# Designing a minibinder for a Bacillota alpha/beta hydrolase

The target is an alpha/beta hydrolase from Bacillota: MGVSVCPSITTNLKKRNVPKHIILKRDDKLLSQLDPSDAEGFNSIQVVQNKKIWDRYRDEILSGIRLADKYFLLQLEQNGNAFSFDVDGLDEEFNKPTLILLGRQDSSVGYKDAWGILDNYPRATFAVLDRAGHNLQIEQVEVFNSLVNEWLLRVIES

The starting minibinder: RDFDLRRFRVVSFLQGFPVEYRGRRYRFDVFLLRNDREARALFVAVTVDGDLELFPLEIPREDLDRFFEEDVFERDLDEVLEELERR

Predicted complex (target, then binder):
Amino acid sequence: MGVSVCPSITTNLKKRNVPKHIILKRDDKLLSQLDPSDAEGFNSIQVVQNKKIWDRYRDEILSGIRLADKYFLLQLEQNGNAFSFDVDGLDEEFNKPTLILLGRQDSSVGYKDAWGILDNYPRATFAVLDRAGHNLQIEQVEVFNSLVNEWLLRVIES
Amino acid sequence: RDFDLRRFRVVSFLQGFPVEYRGRRYRFDVFLLRNDREARALFVAVTVDGDLELFPLEIPREDLDRFFEEDVFERDLDEVLEELERR
């Protein structure tokens, strides 16, 4: 994998090593303006909240989920049970430039489980970002952009 | 080839979008990139040989805010999948 943002390493939810859910920057005025279901979803995952982050959550996170769900269902109808083998275990080193990003406040997948696979990625940048949860790309935008740009430069020069 | 990533900022990101195309399974990371003058979508896939393949697409500025809407995204995804076939 080239870039892994908040990867799910431990699939068993009860065994995941995750921090407690916390909201470091809450925006109650924004939350009161959202439909209740949107507010519940946004509040359950976002560690940093403001209008700009809500707009990106709606436009990128929610839209991406709808696209993935649709495409997954279409593949099942066309290919039967083809989705049973989506993710492989890590049997071999991946020797290409890699970026592994985790949120310090990610209560969904945490930041500790990924350390166990780091040796499989000898060319990985491994970073745990403060003030960021599962959607760190919209919570710590400048750091995310800088690390992705650096990773892409490493890919191009390879 | 003339694509200079240093001239762009990442303004949006979709991770790990699953696709099956002609019997092969892919996962794409999709980055939306912009600067003061232009916007691009960058699809990144890991091939079966472990290589990273990059597919930069120019996108209309009017599509930037709508890129992950179904009709816009599927059009650009189709273009990437056709390019994969040619490689």

All structures and changes in binding described here are computed predictions, not measurements.

## The first strand and the surrounding contacts

In the first trial, the F13Y+R27E variant is predicted to bind about as well as the starting design. On the binder's first strand, Y13 lies against target V5, Q137 and F144 just as F13 did, so there seems to be room for a hydroxyl. On the second strand, R27 had no steady partner, and E27 only grazes target F83 and S84. The starting sequence remains the working design.

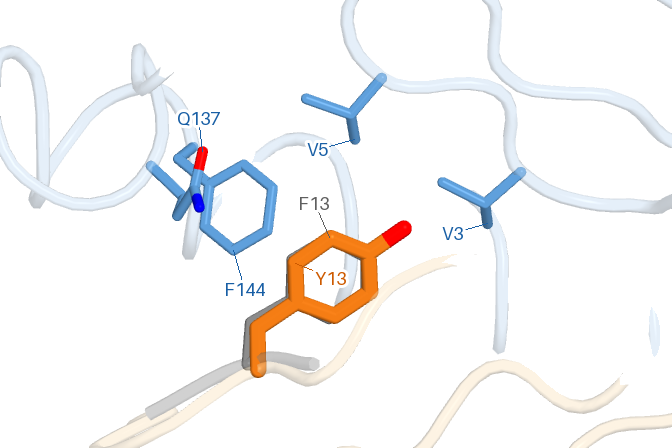
F13Y beside target V3, V5, Q137 and F144, with the old side chain in gray, the new one in orange and target residues in blue. Only one of the repeated predictions is pictured each time, with dashes for its possible hydrogen bonds; the text counts only contacts that most of the models share.

Predicted binding with F13H+R25F holds. The smaller, more polar histidine keeps target F144 but trades V5 and Q137 for V3. Binder position 25, previously without a steady contact, now brushes target Q75, while binder L52 loses target W151. Neither swap is kept.

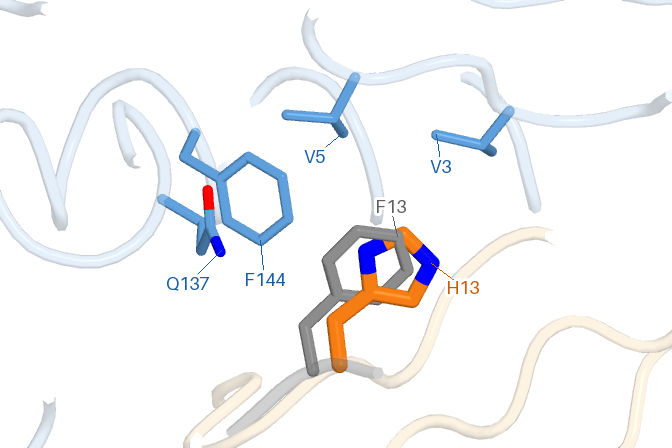
F13H with target V3, V5, Q137 and F144.

Swap in R6Y+L52K and the design ends up a weaker predicted binder, with no reliable pose to inspect. In the working design, R6 rests on target L153 from a loop, and L52, on the fourth strand, sits against target W151 and V155. A charged lysine plausibly suits that greasy patch poorly, though R6Y may share the blame.

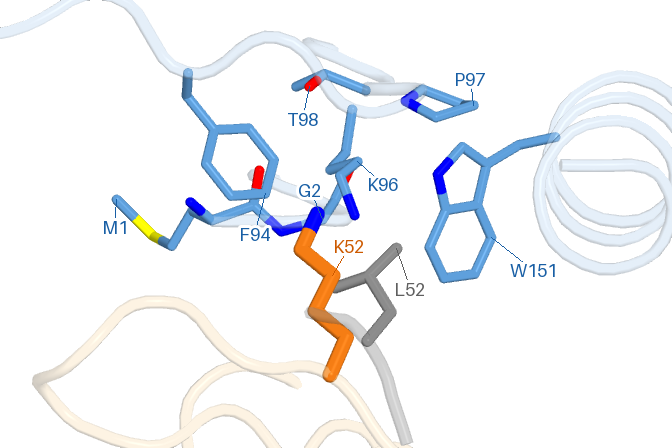
L52K with the designs superimposed, near target F94, K96, P97 and W151.

Following R9E, the binder is expected to hold the target about as tightly as the working design. Reversing this first-strand charge removes a salt bridge to target E142 and leaves only a light touch on N145. Binder F31 gains target V3, while L52 loses W151. The bridge appears dispensable, but the swap offers no advantage and is set aside.

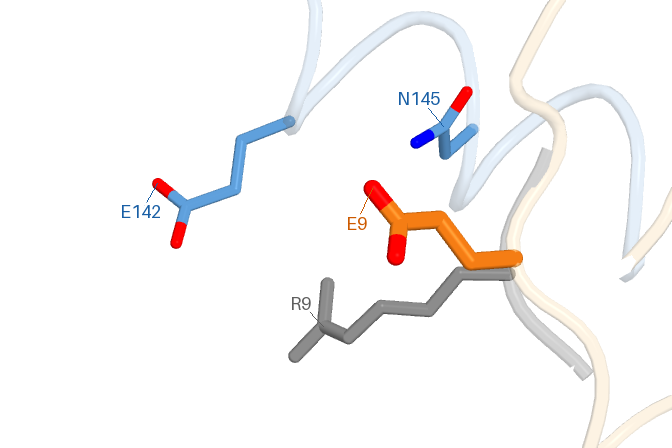
R9E near target E142 and N145.

Upon V46I, the complex is predicted to form about as readily. This third-strand position leans on target M1 with either side chain, so the extra carbon finds no new partner. Binder V10 also loses touch with target V148. The working design keeps its valine.

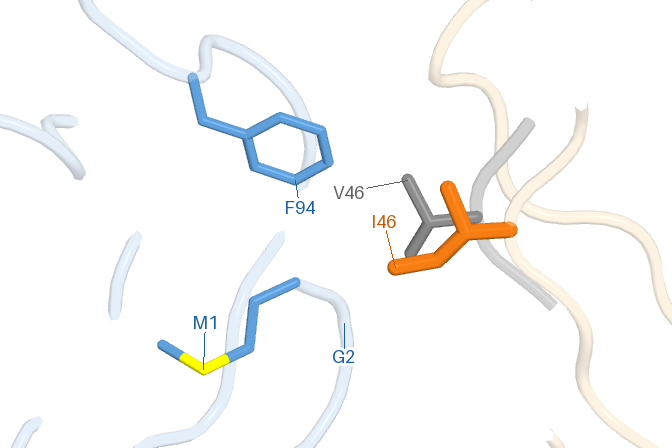
V46I beside target M1, G2 and F94.

## Along the target's L67 and Y71 helix

The F73S variant is a worse predicted binder than the working design and yields no dependable pose. F73, on the binder's second helix, normally covers target L67. Serine is too small and polar to do the same, which suggests that this hydrophobic contact matters, though the ring may also support the binder's own fold.

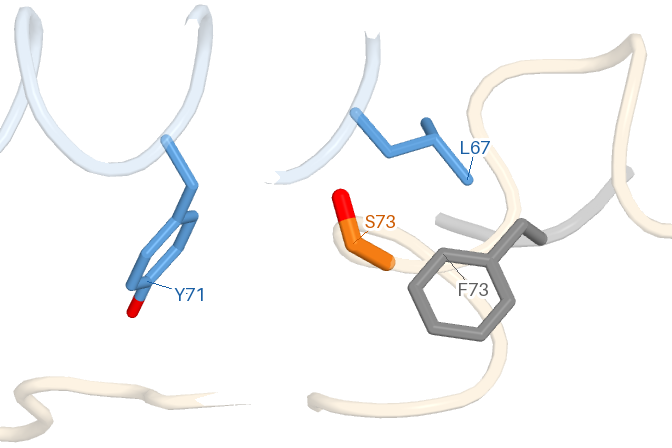
F73S with the designs superimposed, beside target L67 and Y71.

Modelled binding with F13I+F17I holds. Both first-strand rings become branched hydrocarbons: I13 keeps target Q137 and F144 but lets go of V5, and I17 keeps Y71 but no longer reaches L67 or A68. Binder F73 picks up target Y71 and F31 picks up V3, perhaps compensating, while L52 loses W151. Neither position seems to need a ring here, but the working design stays as it is.

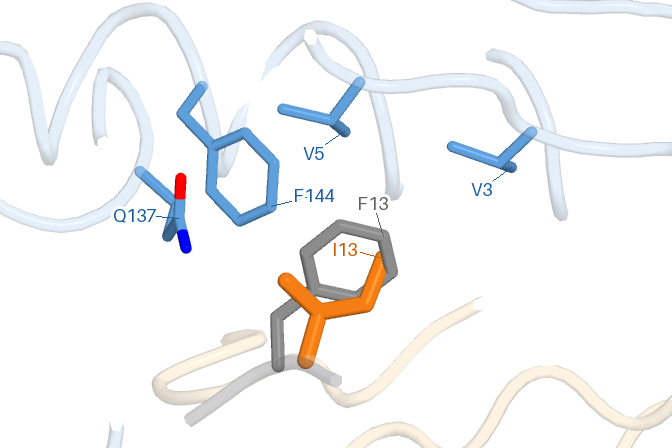
F13I with target V3, V5, Q137 and F144.

Swap in F17N+F68R and the design ends up a far weaker predicted binder, without a trustworthy pose. Binder F17 had lain across target L67, A68 and Y71, and F68, in a loop, against E60 and L67. Polar replacements probably strip hydrophobic cover from this helix, although the effects of the two swaps cannot be separated.

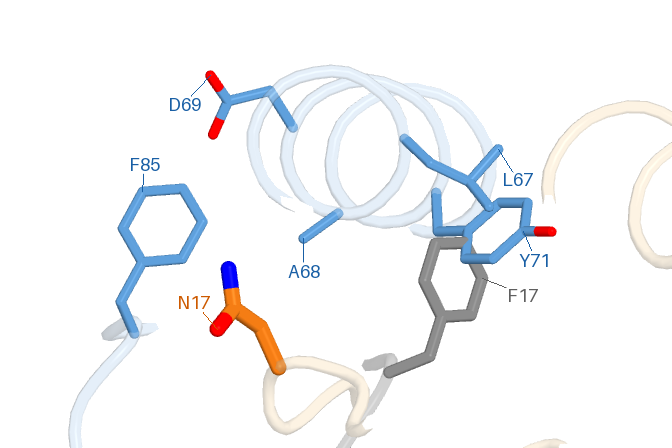
F17N near target L67, A68 and Y71.

## The binder's sheet and its flanks

Following S12I, the binder is predicted to grip the target more tightly. Serine on the first strand made a hydrogen bond to target E60. In a shifted pose, isoleucine instead nestles against target V5 and F144, the patch where F13 began. Burying a branched hydrocarbon there is the likely benefit.

The shift has side effects. Binder F3 and L5 gain target L152 and V148 respectively, while R6 leaves L153, and V10 loses both V148 and its backbone hydrogen bond to N145. Binder R9 also moves close to the like-charged target R56. Even so, S12I joins the working design.

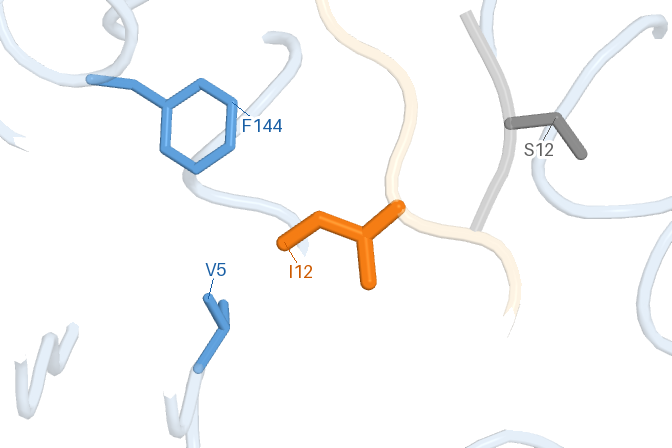
S12I with the designs superimposed, beside target V5 and F144.

Upon R27E, now tried alone, the complex is predicted to form less readily. R27 skims target F85 and D86 in the working design, whereas E27 only skims V87. Glutamate may be unwelcome near this acidic stretch, though such faint contacts are thin evidence. The same swap, paired with F13Y, showed no cost before the pose shifted, so its effect seems to depend on context.

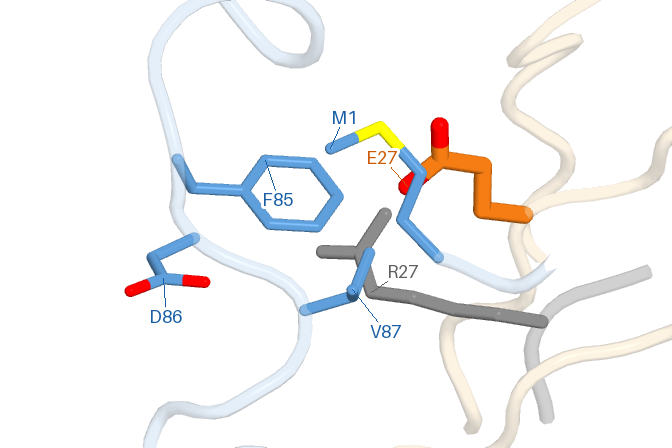
R27E near target F85, D86 and V87.

The L42D+F68Y variant is a far worse predicted binder than the working design, and its pose is uncertain. Binder L42, on the third strand, only brushed target L152, and F68 only brushed L67, so lost contacts alone hardly explain the size of the drop. Aspartate may be costly beside leucine or may unsettle the binder's sheet, but the tyrosine could contribute too.

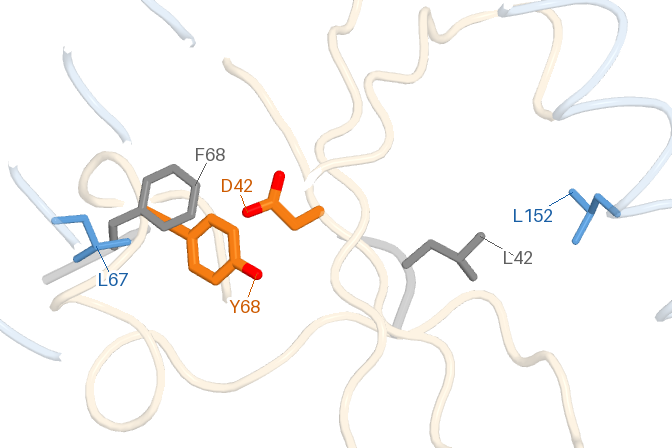
L42D+F68Y with the designs superimposed, near target L67 and L152.

Predicted binding with L52F holds. The ring keeps leucine's contacts with target F94, K96 and V155 and extends to G2 and W151. Elsewhere, binder P18 gains target F72, E70 gains L67, and L42 takes up L152 as F3 leaves it. The site accepts a larger hydrophobic residue without rewarding it, so L52 stays.

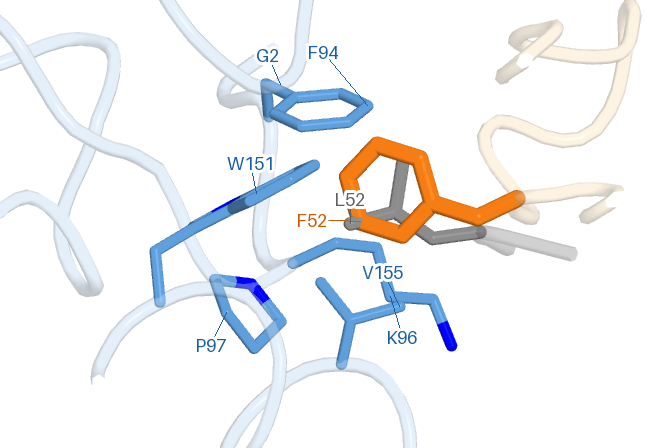
L52F among target G2, F94, K96, W151 and V155.

Swap in V11I+L33A and the design ends up a far stronger predicted binder. On the first strand, I11 rests against target E60 as valine did. On the second, position 33 has no steady target contact before or after. The visible changes lie elsewhere: binder F3 gains target I156 and L42 settles on L152, while L5 loses its packing against V148 and N149.

These contacts do not readily explain so large a gain. The sheet may seat itself better, but neither swap can be credited alone. Both enter the working design.

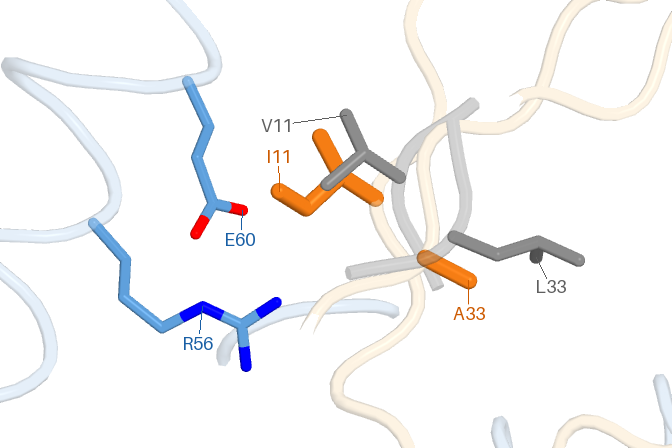
V11I+L33A with target R56 and E60.

Following R27L, the binder is expected to hold the target far less tightly. In the current working design, R27 forms a salt bridge with target D88, and leucine finds no steady contact to replace it. Together with R27E alone, this suggests that the shifted pose favors a positive charge here.

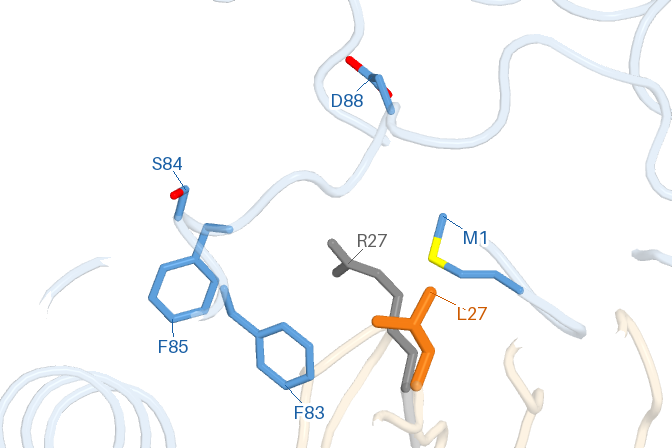
R27L near target F83, F85 and D88.

Upon L14F+R25E, the complex is predicted to form less readily. First-strand L14 only grazed target A68, while F14 presses against both L67 and A68. Binder position 25 has no steady contact either way. Binder D29 gains a hydrogen bond to the backbone of target G2, but G50 loses its backbone bond to target K96. The ring might nudge the sheet out of place, or the charge reversal might be responsible; the contacts do not settle it. Neither swap is kept.

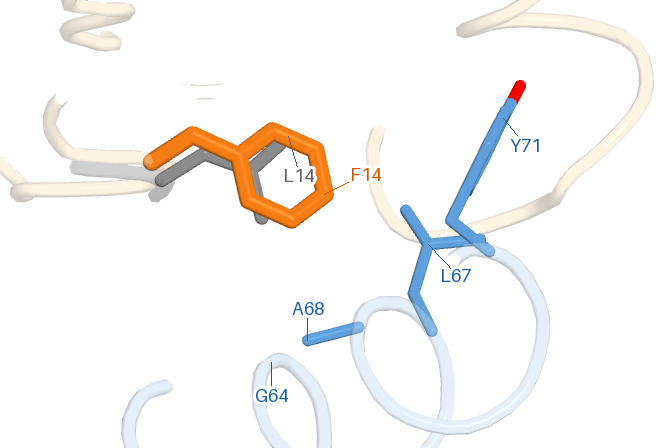
L14F beside target G64, L67, A68 and Y71.

## What this target wants

The best design carries V11I+S12I+L33A. It has a confidently modelled interface and is predicted to bind far better than the starting design.

Its sequence: RDFDLRRFRVIIFLQGFPVEYRGRRYRFDVFLARNDREARALFVAVTVDGDLELFPLEIPREDLDRFFEEDVFERDLDEVLEELERR

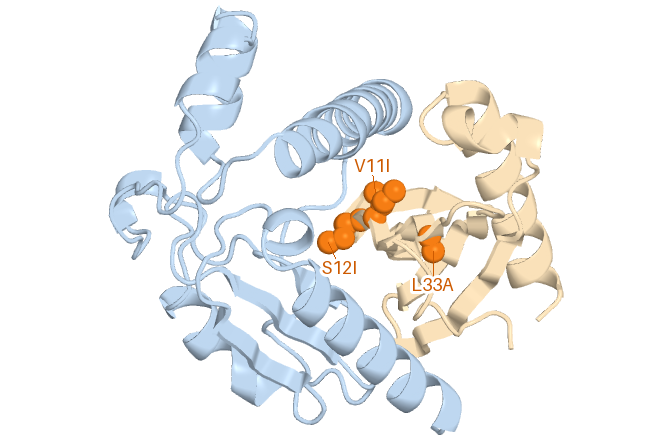
The final complex, with the target in pale blue, the binder in pale orange and side chains that differ from the start as orange spheres.

The predictions favor a branched hydrophobic residue at binder position 12, set against target V5, Q137 and F144, along with I11 and A33 as a pair. They also favor hydrophobic cover on the target's L67 and Y71 helix, supplied in the final design by F13, F17 and F73. Positions 13 and 17 tolerated some variety, but only the original pose was tested.

Around target W151, L152 and V155, the models favor nonpolar side chains such as binder L42 and L52, with phenylalanine also acceptable at 52. At position 27, they favor arginine facing target D88.

The swaps to avoid, on these predictions, are serine at 73 and, in the shifted pose, glutamate or leucine at 27. Polar or charged replacements at 17, 42, 52 and 68 are also suspect, though each was tried only alongside another swap. Extra bulk is no sure gain either: phenylalanine at 52 or 14 reaches more of the target, yet neither variant is predicted to bind better.